User: What surface does this minibinder cover on its target, the HicB-like antitoxin domain-containing protein from Sneathia?

Target: MAKEVIYPVIVTLTEDNFYEVNIPDFNLELGAYGETIEEAMNMALEVVSTMIYETGKIPSPSKIKELQKGLKENQFVGIVSFNPDYEYSLIKQVYKNKMVSLPSWLIELAKNKNINCSQLLQQALKKELKIKSID

Starting binder: MREFRKQVERAIPPEKRAKLKEYIEENFEKVDYDDDKELYEFLKEMFEKVLDEKELKKISRLLRIGKNGIMVRVFFRIVLDILDEQ

Predicted structure:
Amino acid sequence: MAKEVIYPVIVTLTEDNFYEVNIPDFNLELGAYGETIEEAMNMALEVVSTMIYETGKIPSPSKIKELQKGLKENQFVGIVSFNPDYEYSLIKQVYKNKMVSLPSWLIELAKNKNINCSQLLQQALKKELKIKSID
Amino acid sequence: MREFRKQVERAIPPEKRAKLKEYIEENFEKVDYDDDKELYEFLKEMFEKVLDEKELKKISRLLRIGKNGIMVRVFFRIVLDILDEQ
């Protein structure tokens, strides 16, 4: 099982009383925000998880001591704990629509044979990307 | 994306949803939504044309997050989901 990865983030309390989250390990100057620390940190985890899922990369985390250098008075270090096994299982349930244009004759033939275009496209993309995990 | 969606719902004024939906329906076929920069500029222009100054301030942080490449696709999907609610 992959271990949790701990990403330190810089939280700023703004003049209009929002908590803004800078996520350095993902190069996100503004990666999340909220009116409470809980909202901001929950959103930060969602963004980190999305970035890892979409890129397929899990960056090495920064050291907390390095981020603590140079903090302003309205800033502090927050912690995002990413669990790869858990977060990937949640993300697999998320589908996104992809708009494609196909010749009308091909669409008609696919309809006549009851072809599941979404499934076929997914399989073709996985093959092209050399993704052997499944189903 | 429960929290992200909540922030988008807060930022989109209910009285402007019809106008935003109309804008998307009239223009979205002209946008390559696989091009993150083009999609971001579309969303930014849409909000700037439809929303007033106070409303734009509320969505400004979401636009800044959406400028981060892949996040614009997530943002756009959530906007569409909110606008399609019956």

Expert: It covers a target helix running from E39 to T55, the neighbouring strands that carry F18, E20 and G31 to Y33, and nearby loops. The surface mixes acidic side chains with hydrophobic ones such as L30, M43, V47 and M51. All structures here are computed, and so is every judgment that a mutation strengthens, weakens or preserves binding; nothing is measured.

User: In the binder's fourth helix, R61 forms salt bridges with target D16 and E20 and rests against F18, E20, L30 and Y33. What does R61K do?

Expert: It ranks far worse than the start. The binder shifts, and the lysine keeps only the contact with target Y33. Positive charge alone seems insufficient: arginine's broad, flat tip can probably span the acids and lie against rings in a way lysine's cannot.

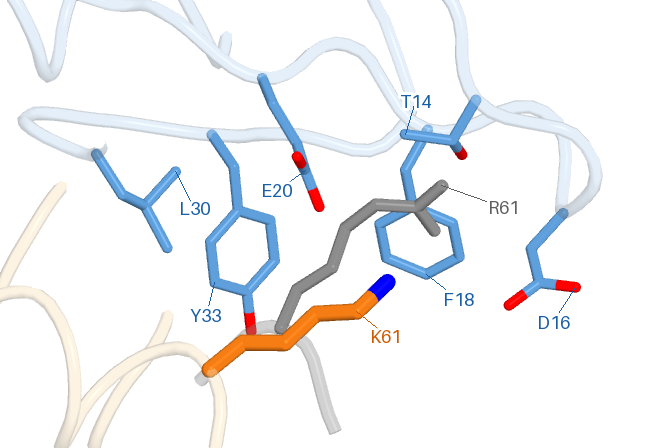
R61K near target D16, F18, E20 and Y33, with the old side chain gray, the new one orange and target residues blue. The close-ups each come from a single predicted structure, whose polar contacts are dashed; the text goes by what most predictions agree on, which may be fewer bonds.

User: Binder R10, in the first helix, pairs with target E39. What about R10K?

Expert: The variant scores level with the start and is not kept. The lysine pairs with target E35 instead, so one acidic partner may serve as well as another.

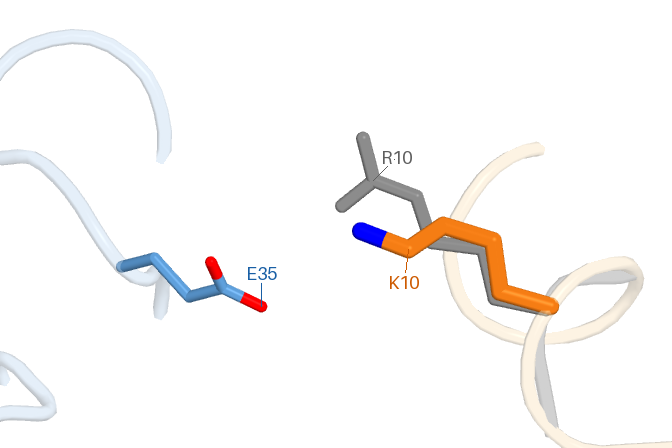
R10K beside target E35, with the old binder laid onto the new pose.

User: Binder E3 lies against target E39, N42 and M43, with a backbone hydrogen bond to E46. I65, in the fourth helix, covers target L30 through Y33. What if E3R and I65Y come together?

Expert: The pair scores far below the start. No reliable binding arrangement emerges, so the new contacts are unknown and neither mutation can be singled out.

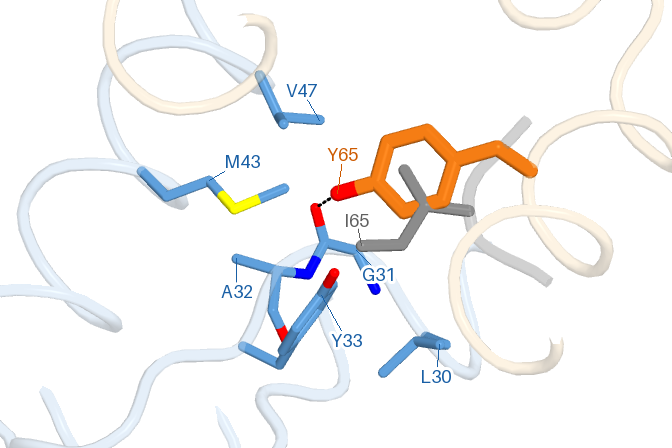
I65Y with target L30 to Y33, M43 and V47.

User: The binder's own Y33, in a loop, only grazes target M99. How does Y33F fare?

Expert: Predicted binding is essentially unchanged, and the start remains the best design so far. The phenylalanine makes no lasting target contact, and the hydroxyl apparently contributes little.

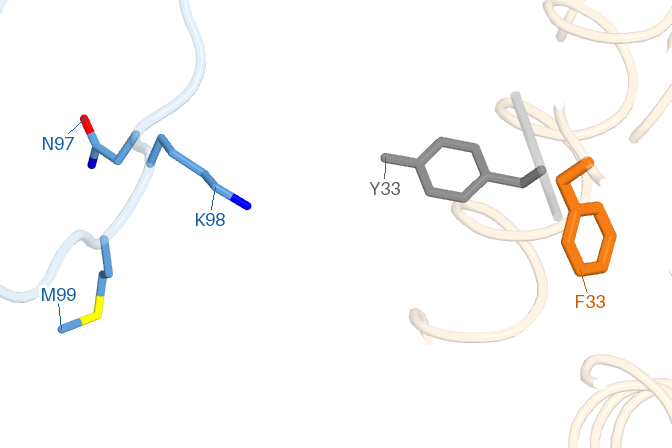
Binder Y33F with target N97, K98 and M99.

User: What about F28W, at a second-helix position with no regular target contact, plus I65Q, at the isoleucine covering target L30 to Y33?

Expert: This variant is expected to reduce affinity. The tryptophan reaches target M99, while the glutamine touches only G31, hydrogen bonding to its backbone. Lost hydrophobic coverage is a plausible cause, though the two mutations are not separated.

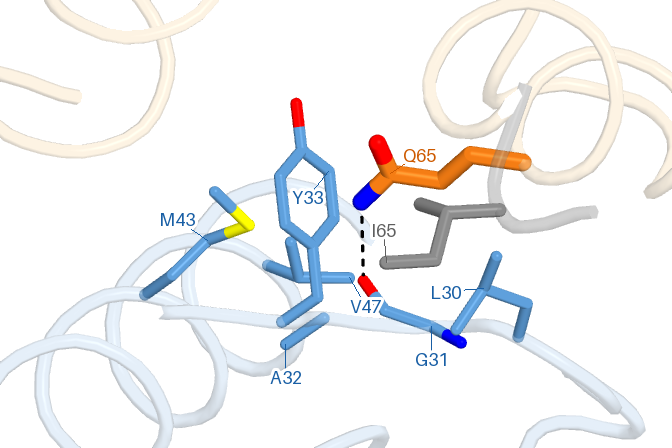
I65Q with target L30 to Y33, M43 and V47.

User: Binder E3 sits close to the like charge of target E39, while R10 forms a salt bridge with that residue. What do E3Q and R10Y do?

Expert: Together they rank better and become the best design so far. Q3 still lies against target E39 and M43 and keeps the backbone bond to E46, while Y10 has no persistent target contact. Relief of charge repulsion may explain the gain, but neither mutation is tested alone. Binder R77 also pairs with target E54, although it does so in the poorer R61K and F28W/I65Q variants too.

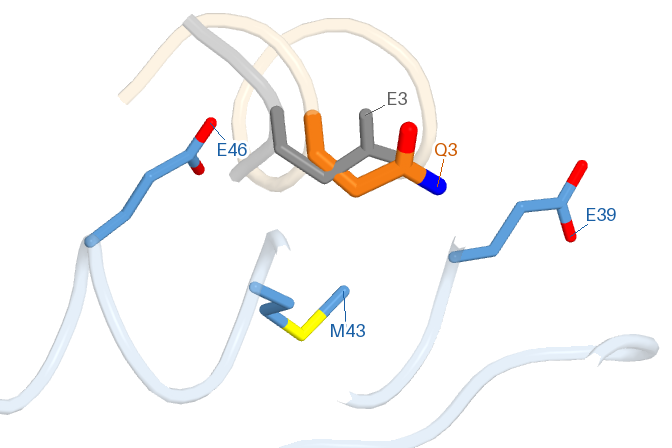
E3Q with target E39, M43 and E46, the old binder laid onto the new pose.

User: On that design, binder F4 touches target M43 and bonds to E46 through its backbone, and L62 leans on target Y33. What about F4I with L62M?

Expert: The ranking hardly moves, so neither is carried forward. I4 keeps the backbone bond and rests on target E46 instead of M43, and M62 still meets Y33. Both positions seem to tolerate another hydrophobic side chain.

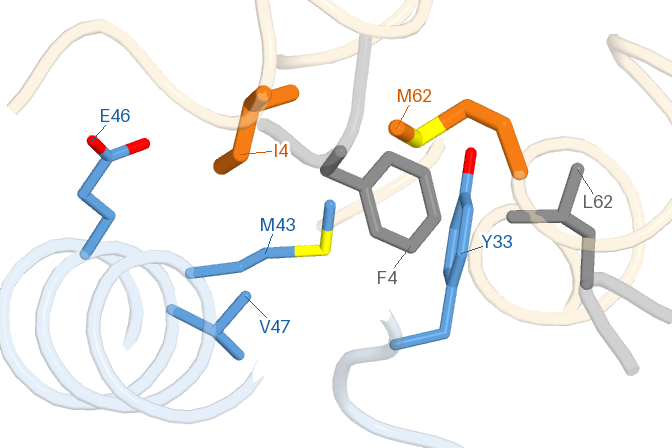
F4I and L62M with target Y33, M43, E46 and V47.

User: Two binder loop residues: N68 touches target L28 and hydrogen bonds to the L30 backbone, and E85 pairs with target K96. What follows from N68Q and E85Q?

Expert: They score on a par with the best design so far and are left out. Q68 keeps its contacts and adds a bond to the target E29 backbone, while Q85 loses the salt bridge. These effects may be small, or may cancel.

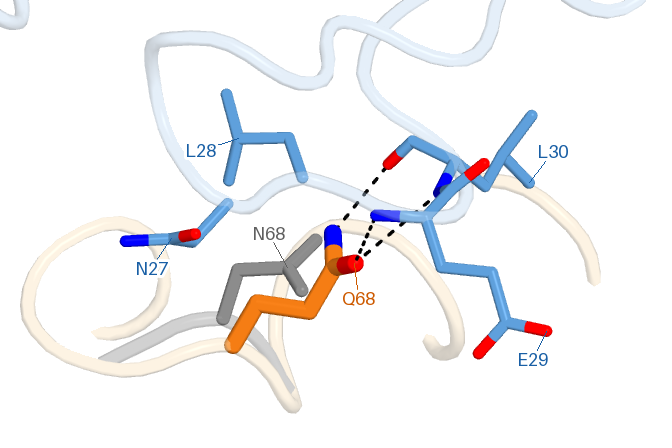
N68Q beside target N27 to L30.

User: Binder D32 sits in a loop with no consistent target contact. Does D32N matter?

Expert: Binding is predicted to stay about the same, and the mutation is not kept. The asparagine makes no contact either, which fits the result.

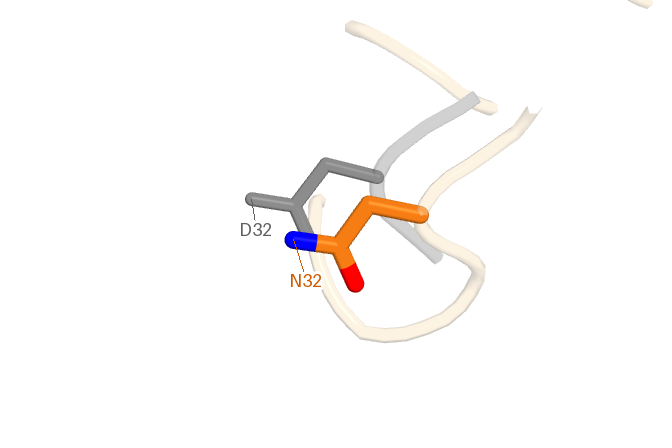
D32N, with no target residue near enough to draw.

User: Binder R5 lies near the like charge of target K96, and R61 bridges D16 and E20. How do R5M and R61Q fare?

Expert: They are far inferior by the score. M5 just brushes target K96. Q61 hydrogen bonds to E20 and touches Y33, but the salt bridges and the contacts with F18 and L30 are gone. Given the R61K result, losing the arginine is the likelier cause.

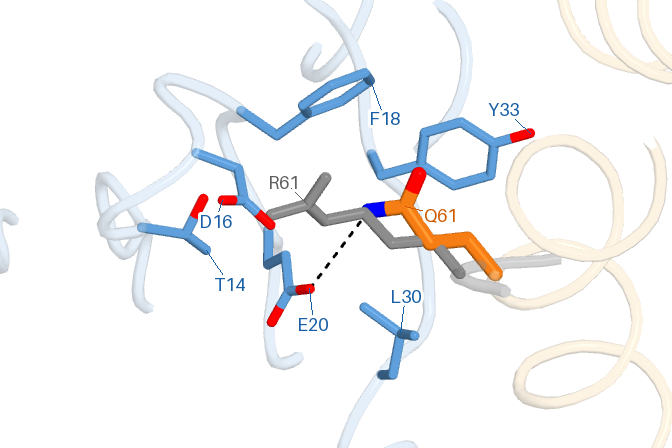
R61Q with target D16, F18, E20, L30 and Y33.

User: Binder M1 rests on target E46, and Q3 on E39 and M43. What about M1Y with Q3N?

Expert: This combination is predicted to diminish binding sharply. Y1 makes a backbone bond to target E46, and N3 also engages E46, leaving E39 and M43. Binder Q7 loses its contact with M43 as well. Asparagine may be too short to cover that patch, though the tyrosine could share the blame.

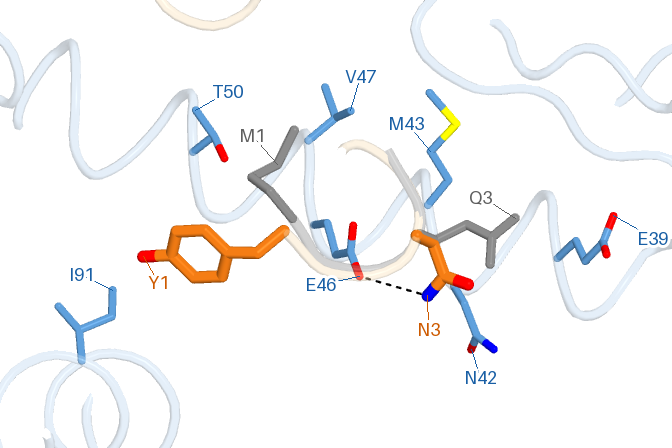
Q3N and M1Y with target E39, N42, M43, E46, V47 and T50.

User: Suppose R61K and E85Q are combined, replacing the binder's partner for target D16 and E20 and its partner for K96?

Expert: The variant scores below the best design so far. Here lysine holds the salt bridges and touches target F18 and Y33, but misses L30, and Q85 leaves K96. Since E85Q appears in a neutral variant, the lysine is more suspect, again suggesting that arginine's shape matters.

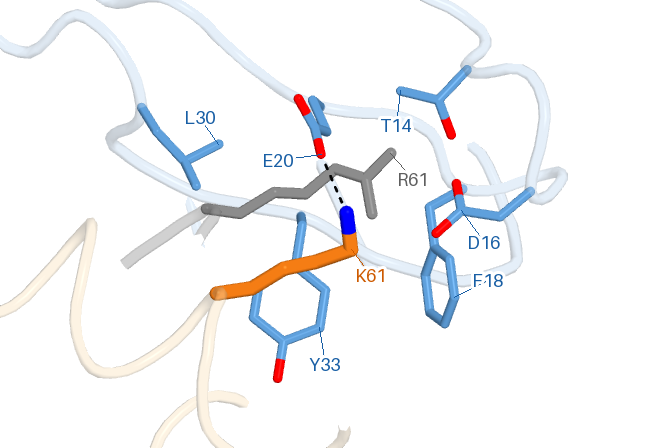
R61K with target D16, F18, E20, L30 and Y33.

User: What does I65Y do alone, replacing the isoleucine over target L30 to Y33?

Expert: It ranks worse. The binder shifts, and the tyrosine bonds to the target G31 backbone and touches G31 and M43, giving up L30, A32 and Y33. The ring is probably too bulky to sit flat on this strand.

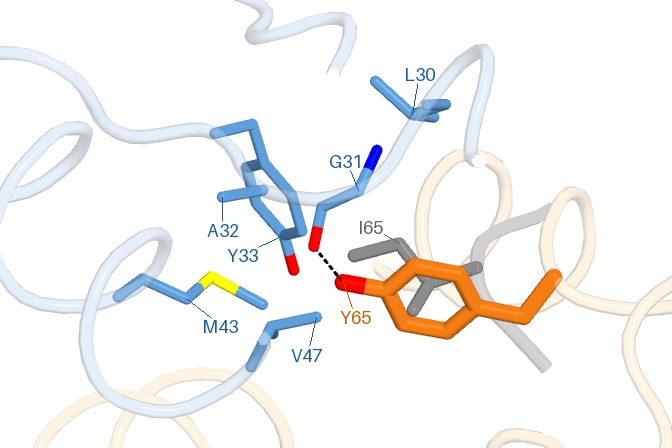
I65Y with target L30 to Y33, M43 and V47.

User: Binder Q7, in the first helix, touches target Y33 and M43. And Q7N?

Expert: It is expected to enhance affinity, and becomes the best design so far. N7 still touches target Y33 and now hydrogen bonds to its backbone, while binder F4 gains contact with V47. The shorter side chain likely places its amide at a suitable distance from the strand.

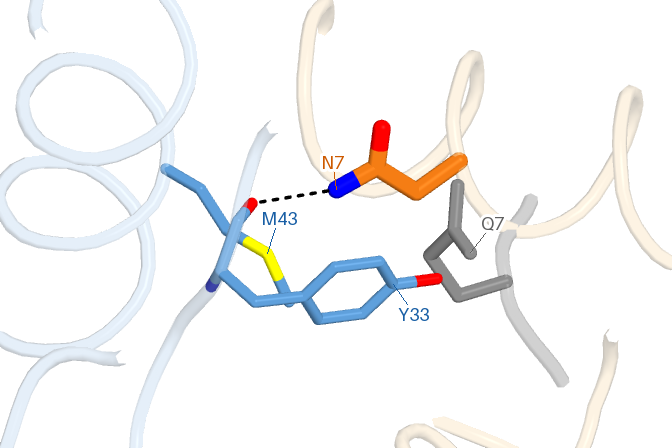
Q7N with target Y33 and M43.

User: Binder R2 bonds to target E46 through its backbone, and I65 covers L30 to Y33. What about R2K with I65T?

Expert: The pair is inferior by the score. K2 preserves the backbone bond. T65 touches target L30 and Y33 but no longer G31 or A32, and binder R61 loses L30. The smaller, more polar threonine probably underfills the site, though its effect is not isolated.

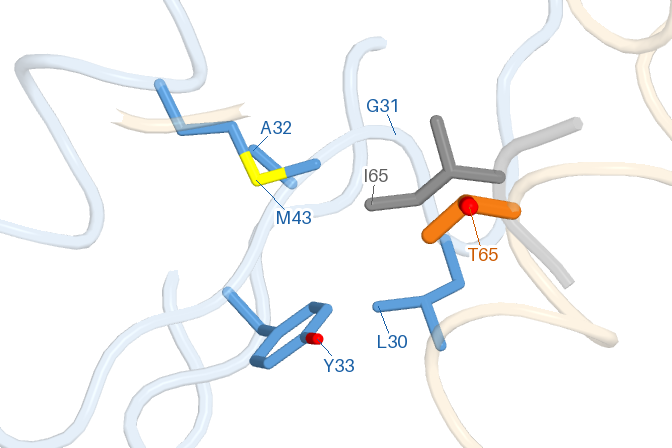
I65T with target L30 to Y33 and M43.

User: Binder loop residues D32 and Y33 have no stable contact with the target in this design. What do D32N and Y33F do together?

Expert: The variant scores above the best design so far and replaces it, although each mutation alone is neutral on an earlier design. Neither new residue holds a target contact, and binder N68 and V74 lose their interactions with target L30 and T50. The contacts do not explain this gain.

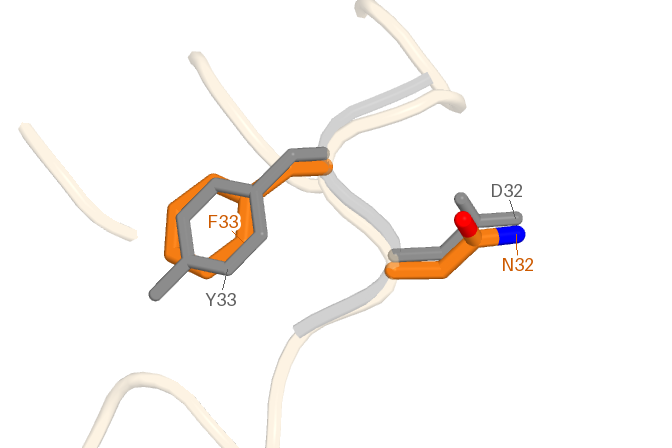
Binder D32N and Y33F, with the old binder laid onto the new pose and no target residue near enough to draw.

User: Which design comes out best overall?

Expert: That one, carrying E3Q, Q7N, R10Y, D32N and Y33F. It ranks far better than the start, and its interface is predicted with confidence.

Final binder: MRQFRKNVEYAIPPEKRAKLKEYIEENFEKVNFDDDKELYEFLKEMFEKVLDEKELKKISRLLRIGKNGIMVRVFFRIVLDILDEQ

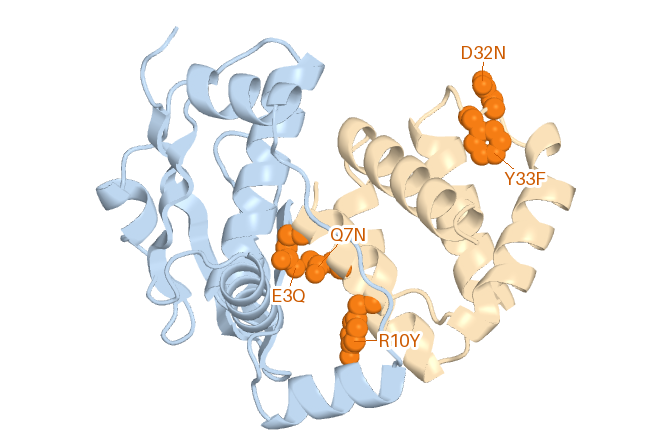
The final complex, with the target pale blue, the binder pale orange and side chains that differ from the start as orange spheres.

User: So what does this target want from a binder?

Expert: The predictions favor arginine at binder position 61, bridging target D16 and E20 while lying against F18, L30 and Y33. At 65 they favor isoleucine, a compact hydrophobic cover for the target strand. Binder R64 with target E20, and I70 and M71 on the target helix around M51, complete that side but are untested.

In the binder's first helix, the predictions favor asparagine at 7, bonding to the target Y33 backbone, and backbone bonds from positions 2 to 4 to target E46. Neutral glutamine at 3 appears to suit E39 and M43, although that evidence comes from paired mutations. Positions 4 and 62 seem to accept other hydrophobic residues, and 10 need not be charged.

The substitutions to avoid, by these predictions, are lysine or glutamine at 61 and bulky or polar residues at 65, with more tentative cautions against arginine or asparagine at 3. A new hydrogen bond does not appear to repay lost packing on this surface.